Interviewer: A phenylalanine stands out on one helix of this site, an aromatic ring with a proline-bearing loop nearby. The target is an Hpt sensor hybrid histidine kinase from Bacteroidota, possibly just one domain of it.

Its sequence is: MEIFSIDNIASTTDRWEDKVILIVEDVESNYLFLAATLRRSGASLVWARQGEEAIEMIKSGRKFDLVLMDVQLAGMDGYEVTSKIKELRPDLPIVAQTAYAMLGEKEKSYNAGCDDYLAKPIRPSLLIQTISKYL

Our 68-residue minibinder starts as: NREIREQKAMIKFLEAEHKEATKDYEEEKNTVSKKKRKEMEHFVKGLAKAIQSSKKLLEGYEAEAANQ

Predicted structure:
Amino acid sequence: MEIFSIDNIASTTDRWEDKVILIVEDVESNYLFLAATLRRSGASLVWARQGEEAIEMIKSGRKFDLVLMDVQLAGMDGYEVTSKIKELRPDLPIVAQTAYAMLGEKEKSYNAGCDDYLAKPIRPSLLIQTISKYL
Amino acid sequence: NREIREQKAMIKFLEAEHKEATKDYEEEKNTVSKKKRKEMEHFVKGLAKAIQSSKKLLEGYEAEAANQ
């Protein structure tokens, strides 16, 4: 390890500089909330506004280290999108964002192949804590 | 109303992050690369836009609740 780097001193406390996070979210303000939460993490964020777009990005062979999946996508079943991504990339962690922490939503997320889940409203510290398990 | 509470919490978070991002931009804009400076500027402006959109949505929720 280099003893010291000025860029490392000025960077965030989370060292995800080489990580790429795919955020599947159809509402811009929700995406910007996630981007704000991850602003100091060093991660590169890629935004897919709909499930088909996310699947195309996965098929393209682009590098992704984690997917944040909003299961309440307009016009799509986010759990079906999750299943399709897992068919293509079984090793790619997917963390679901669900509308409510209700009994059954956790099970639906895991049955679709999600590795973890977060209930809305997303708390920034819990988001960081949760995804750090997979990065 | 849960939708109203959740939207208000999101707005408060976005406002706090907008303040922090603006502060970082003003402190760093002359020491970071031109590419990084433009990224920071776009992020600050995006948060301001997201706050406005979220407040419009909240107004709709509040008007709907008042009619019930």
């Amino acid at each position: 390890m280099e003893i010291f780097s000025i860029d490392n001193i000025a960077s965030t406390t989370d060292r995800w500089e080489d990580k790429v996070i795919l955020i599947v979210e159809d509402v811009e303000s929700n995406y910007l909330f996630l981007a704000a939460t991850l602003r100091r993490s060093g991660a590169s964020l890629v935004w897919a506004r709909q499930g088909e777009e996310a699947i195309e990005m996965i098929k393209s062979g682009r590098k992704f280290d984690l997917v944040l999946m909003d299961v309440q996508l307009a016009g799509m079943d986010g759990y079906e999108v999750t299943s399709k991504i897992k068919e293509l990339r079984p090793d790619l962690p997917i963390v679901a964002q669900t509308a409510y922490a209700m009994l059954g939503e956790k099970e639906k997320s895991y049955n679709a192949g999600c590795d973890d889940y977060l209930a809305k409203p997303i708390r920034p510290s819990l988001l960081i804590q949760t995804i750090s398990k997979y990065l | 109303n849960r939708e109203i509470r959740e939207q208000k919490a999101m707005i408060k978070f976005l406002e706090a992050e907008h303040k922090e991002a603006t502060k970082d931009y003003e402190e760093e804009k002359n020491t970071v690369s031109k590419k990084k400076r433009k990224e920071m500027e776009h992020f600050v402006k995006g948060l301001a836009k997201a706050i406005q959109s979220s407040k419009k949505l909240l107004e709709g929720y509040e008007a709907e609740a008042a009619n019930q």

What do your answers rest on?

Designer: Every structure and binding effect here is computed, and none is measured. Each design is compared with the reference, the best so far. Initially that is the starting binder, which has no reliable placement on the target, so its residues have no contacts to describe.

Interviewer: Take D24E, in the binder's first helix. Which way does predicted binding move?

Designer: It stays about level. The acid is longer, but the binder still has no dependable pose.

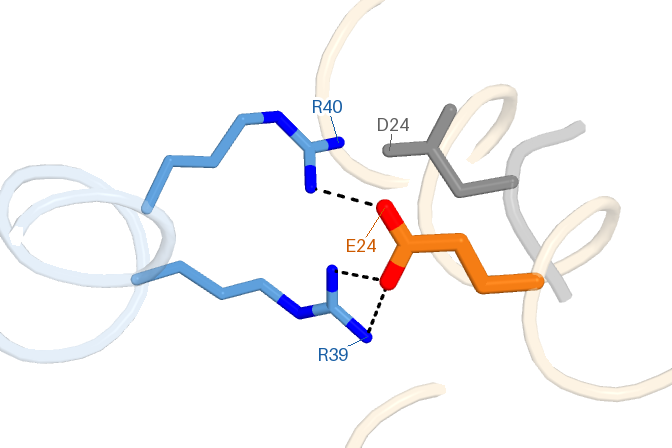
D24E near target R39 and R40, with the old side chain gray, the new one orange and target residues blue. Each close-up shows one of several predicted models, with close polar atoms joined by dashes; some don't hold up in repeat predictions, and the text doesn't count them.

Interviewer: Your verdict on E17Y in the first helix with L47I in the second?

Designer: A predicted hindrance. An acid turns aromatic and a leucine becomes beta-branched, but without a trustworthy pose I can't blame either.

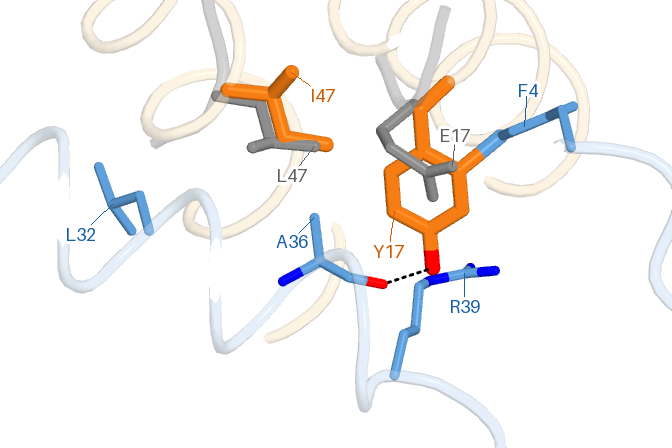
E17Y and L47I with target F4, L32, A36 and R39.

Interviewer: How is binding affected by L14Q, in the first helix?

Designer: Negatively, in the model. The pose remains uncertain, though losing a hydrophobic side chain may be the cost.

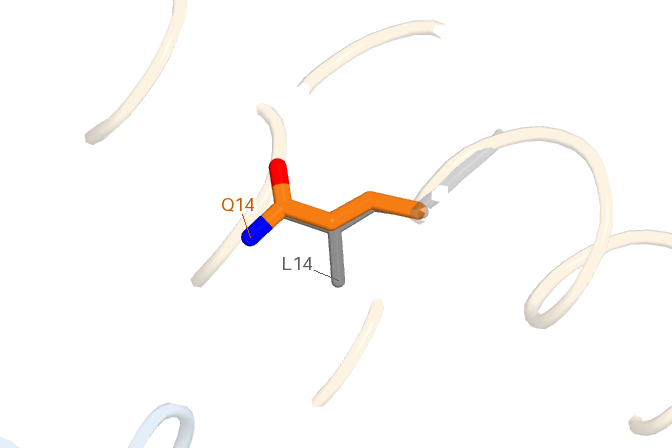
L14Q, with no target residue close enough to draw.

Interviewer: In which direction do E6K and D24I take it?

Designer: Downward, by prediction. The first helix loses two acids, but there is still no settled interface to explain the drop.

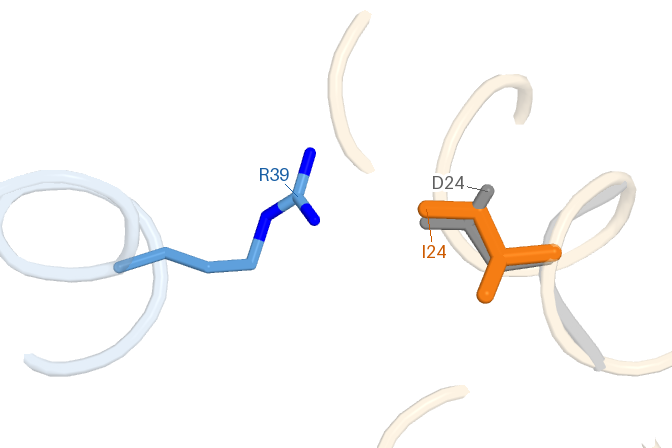
D24I with target R39.

Interviewer: Is M10T, on that same helix, a help or a hindrance?

Designer: Neither, really, as computed. The threonine does rest against target F33, that helical phenylalanine, but we keep the starting reference.

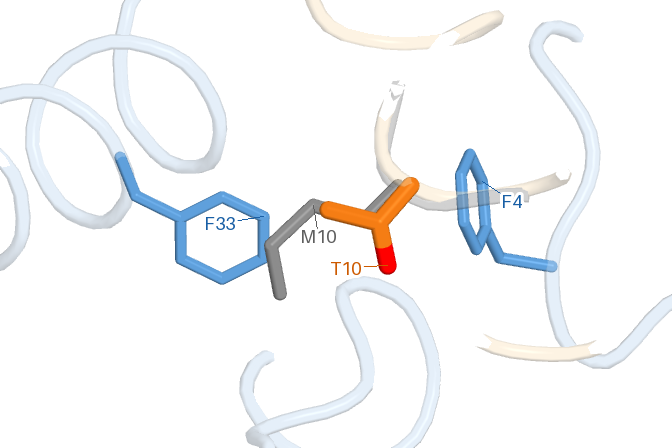
M10T with target F4 and F33.

Interviewer: What happens with E3L and M10Q together?

Designer: Predicted binding improves greatly, and this becomes the reference. The binder now has a defined pose, with L3 against the target's Y100 and P121, and Q10 against its F33. Leucine suits those rings, and glutamine offers a packing stem with a polar tip, but this design can't apportion the credit.

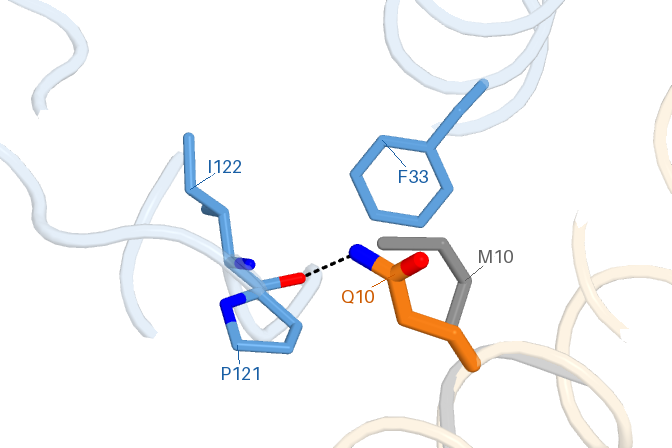
M10Q with target F33, P121 and I122.

Interviewer: Binder A9 makes no lasting contact. Which way does A9I go?

Designer: Upward: modelled binding improves, and the reference gains the mutation. The isoleucine reaches target M1 and R123, although binder E6 stops packing on that arginine. The larger side chain probably covers surface that alanine can't reach, since arginine's stem is partly hydrophobic.

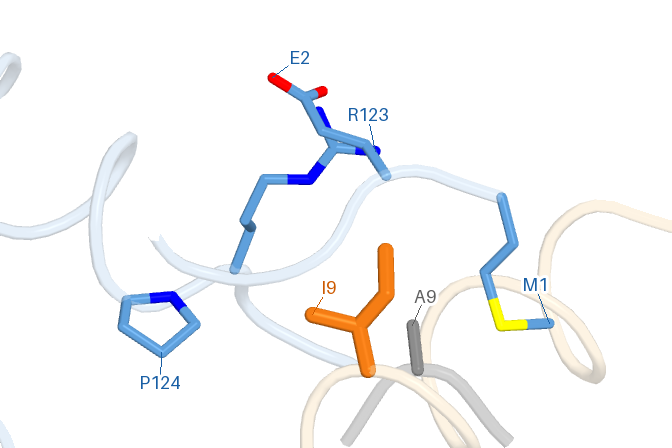
A9I with target M1, E2, R123 and P124.

Interviewer: Binder K12 only grazes target F4. Your verdict on K12P?

Designer: A major hindrance, the prediction says. Proline makes no steady contact, and the pose shifts. Binder L3 leaves target Y100 and P121, and new contacts from binder R2, E6 and I9 don't compensate. Proline lacks the backbone NH a helix needs, so it probably distorts this one.

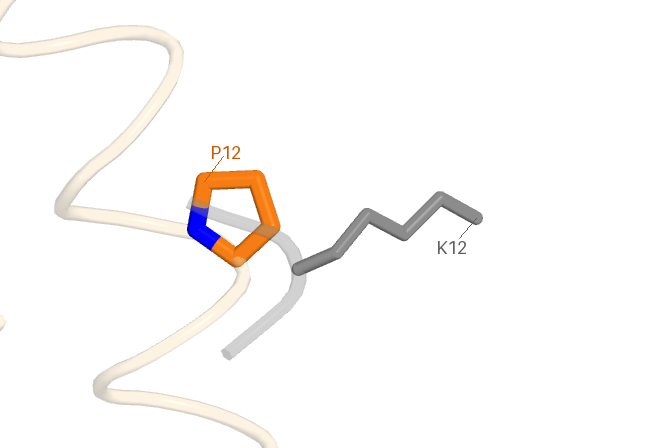
K12P, with no target residue close enough to draw.

Interviewer: In the reference, binder Q10 packs on target F33 and P121 and hydrogen-bonds to the backbone of I122. How does Q10N affect binding?

Designer: Very negatively, as modelled. Asparagine keeps F33 and the hydrogen bond but loses P121. Binder Q7 also leaves P121, and binder I9 leaves target R123. I infer that the shorter amide makes its bond at the expense of the surrounding fit.

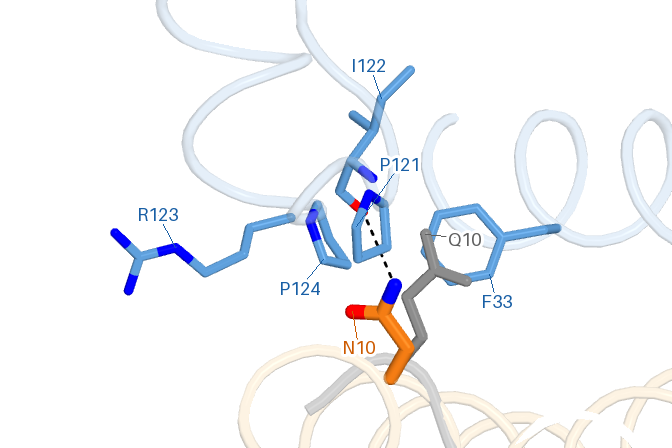
Q10N with target F33, P121, I122, R123 and P124.

Interviewer: Binder D24 now forms a salt bridge with target R39, while L57, in our second helix, has no steady partner. What direction for D24E with L57K?

Designer: Predicted binding improves, and both enter the reference. E24 keeps the bridge, K57 hydrogen-bonds to target N30, and binder S53 gains a hydrogen bond to target S29. Those polar links may secure the second helix. Still, neither mutation is isolated, because D24E alone was assessed only without a reliable pose.

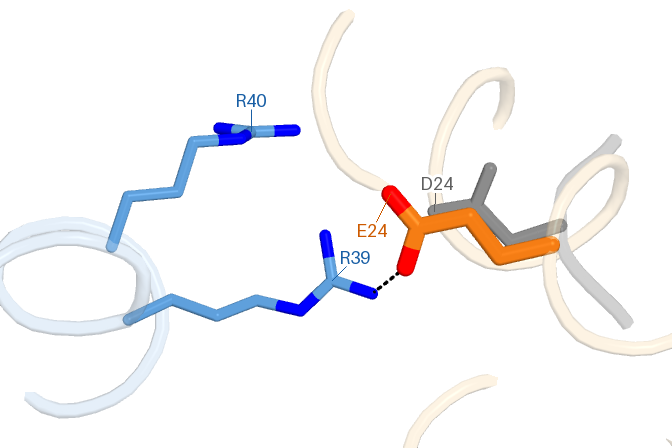
D24E with target R39 and R40.

Interviewer: Binder L14 lies on target F33, and E24 pairs with target R39. Do L14I and E24P help or hinder?

Designer: They hinder, by prediction. Isoleucine still touches F33, but proline gives up the salt bridge and may bend the helix. That makes proline my suspect, though isoleucine's different shape could contribute.

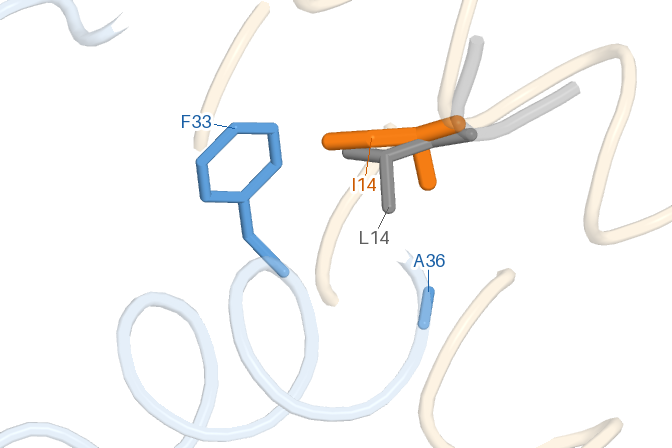
L14I with target F33 and A36.

Interviewer: How about E6W with L14D?

Designer: In the reference, binder E6 packs on target P121 and forms a salt bridge with R123, while our L14 covers target F33. With both replaced, computed binding falls sharply, and the pose becomes unreliable. Removing a charge pair and putting an acid beside an aromatic ring could each be costly.

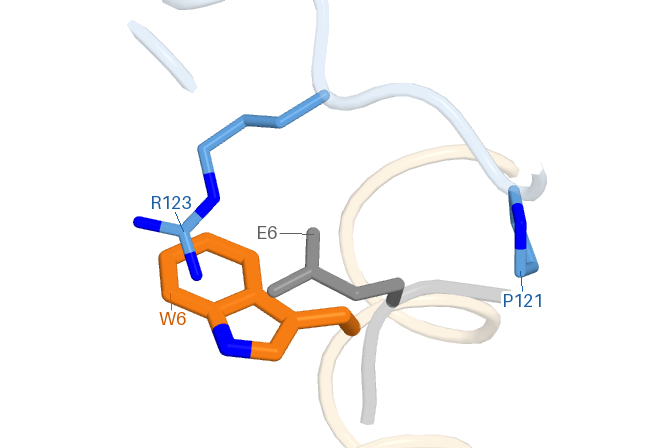
E6W with target P121 and R123.

Interviewer: Binder A16 just brushes target I6, and our S54 has no regular contact. Which way do A16R and S54A move things?

Designer: Neither way, in the prediction, so the reference stands. Neither new residue engages the target steadily, which suggests both positions are peripheral.

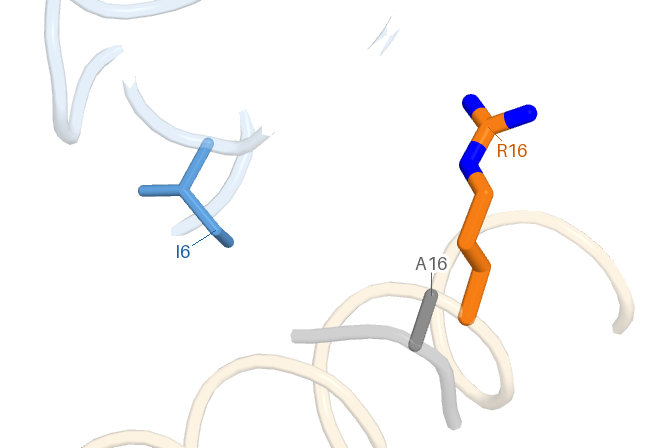
A16R with target I6.

Interviewer: On our second helix, K36 has no stable partner and Y61 skims target P121. Your verdict on K36R with Y61F?

Designer: Neither help nor hindrance, as modelled. The arginine stays unengaged. The phenylalanine packs on P121, but binder L3 loses that proline and binder F13 loses target I9, so gains and losses may cancel.

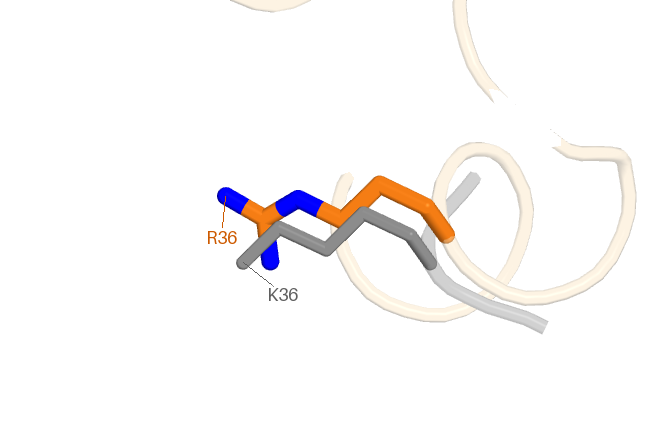
K36R, with no target residue close enough to draw.

Interviewer: Binder R2 lies against target Y100 and hydrogen-bonds to the backbone of A119 and K120. How is binding affected by R2E?

Designer: Negatively, the model says. Glutamate still touches Y100, but the hydrogen bonds vanish. Arginine can donate to backbone carbonyls and a carboxylate cannot, which probably explains the loss.

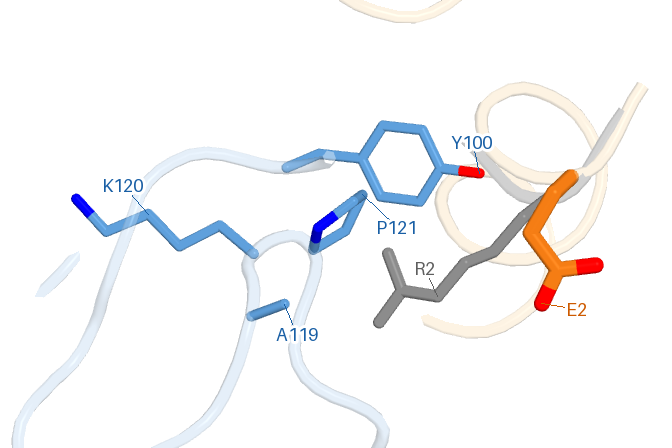
R2E with target Y100, A119, K120 and P121.

Interviewer: Our L3 sits on target Y100 and P121, and our S53 hydrogen-bonds to target S29. Any change in direction with L3E and S53N?

Designer: No real change is predicted, and neither is kept. Glutamate packs on the same rings, while asparagine keeps the bond to S29 and packs there too. Binder R2 gains a hydrogen bond to the target's P121 backbone, and our Q10 shifts its packing from P121 to I122. Leucine seems dispensable, hinting that M10Q drove the earlier gain, though S53N could mask a loss.

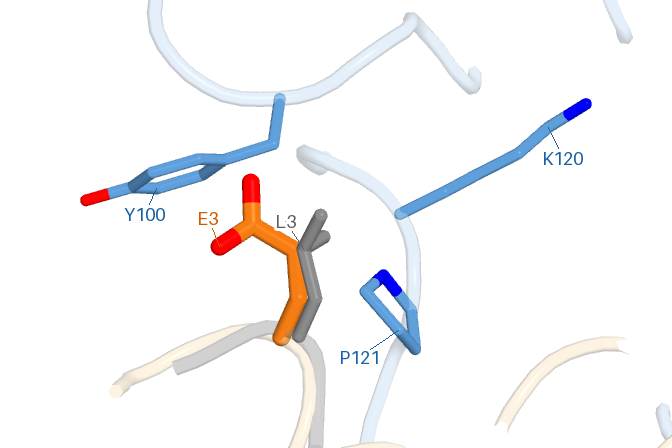
L3E with target Y100, K120 and P121.

Interviewer: Binder L47 lightly meets target L32 and A36, and our K57 bonds to target N30. Are L47K and K57E a help or a hindrance?

Designer: A severe predicted hindrance. The binder adopts a different pose, with K47 packing on target A36 and hydrogen-bonding to its backbone, and E57 against target V27 instead of bonding to N30. Losing that link, or charging a hydrophobic position, may dislodge the second helix.

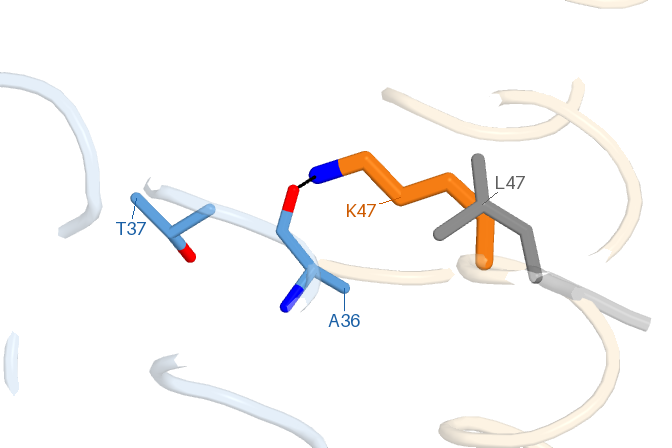
L47K with target A36 and T37.

Interviewer: Binder E6 touches target P121 and pairs with R123. How does E6D affect binding?

Designer: It doesn't, really, by computation, so the reference stays. Aspartate packs on both without the salt bridge, suggesting that the bridge isn't essential. Binder Q10 again trades target P121 for I122, so losing that proline contact alone can't explain the Q10N result.

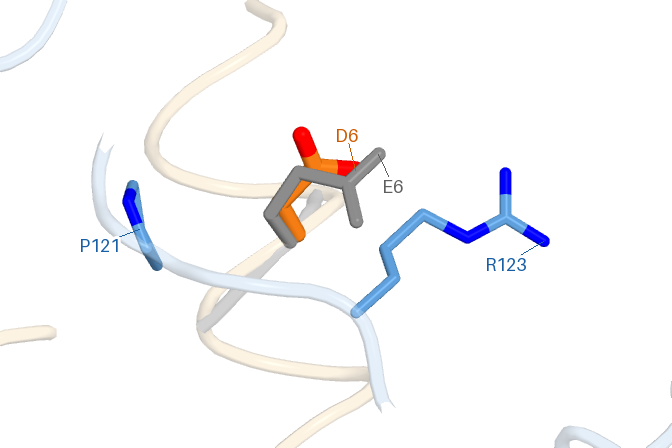
E6D with target P121 and R123.

Interviewer: Binder Q10 sits among target F33, P121 and I122, and our F43 packs on target L32, A36 and R39. Which direction for Q10W with F43M?

Designer: Steeply downward in predicted binding, with no credible pose left. Tryptophan may be too bulky for glutamine's place, and methionine gives up a broad aromatic face. Either could be responsible.

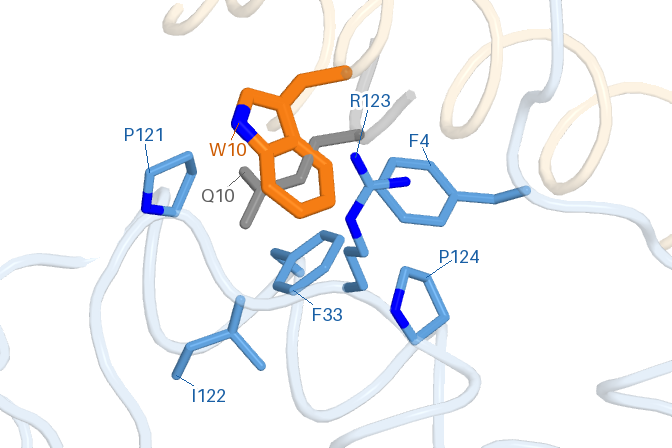
Q10W with target F4, F33, P121, I122, R123 and P124.

Interviewer: Which design comes out best overall?

Designer: The one carrying E3L, A9I, M10Q, D24E and L57K. It is predicted to bind far better than the start, with a confidently modelled interface.

Its sequence is: NRLIREQKIQIKFLEAEHKEATKEYEEEKNTVSKKKRKEMEHFVKGLAKAIQSSKKKLEGYEAEAANQ

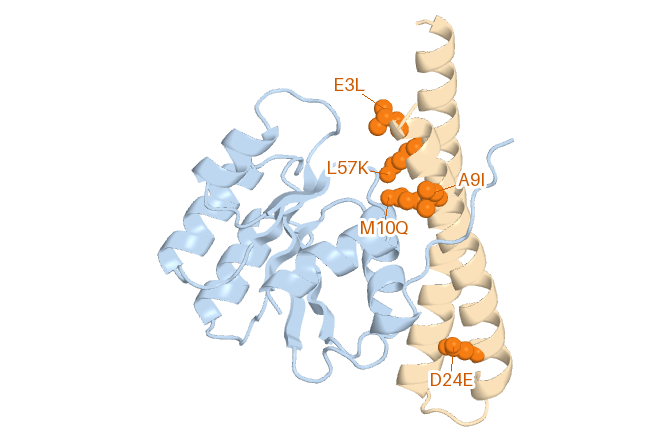
The final complex, with the target pale blue, the binder pale orange and side chains that differ from the start as orange spheres.

Interviewer: So what does this target want from a binder?

Designer: The predictions favor a hydrophobic center with well-placed polar links. At binder position 10 they favor glutamine, which packs on target F33 and reaches the I122 backbone. Around it, our L14 covers F33, and our F13 spans target I9, F33, A36, T37 and P124. Position 9 prefers isoleucine to alanine, ending up against target F4 and R123. Position 2 favors arginine, a donor for the target's A119 and K120 backbone.

Further along, the best design has an acid at 24 facing target R39, an aromatic at 43 over target L32 and A36, and polar S53 and K57 bonding to target S29 and N30, though their individual worth is less certain. Binder positions 3, 16, 36, 54 and 61 look tolerant of the mutations tried, and position 6 accepts either acid.

The predictions argue against proline within the first helix, asparagine at 10 and an acid at 2. On evidence mostly from paired mutations, they also discourage tryptophan at 10, polar residues at 14, and lysine at 47 combined with an acid at 57.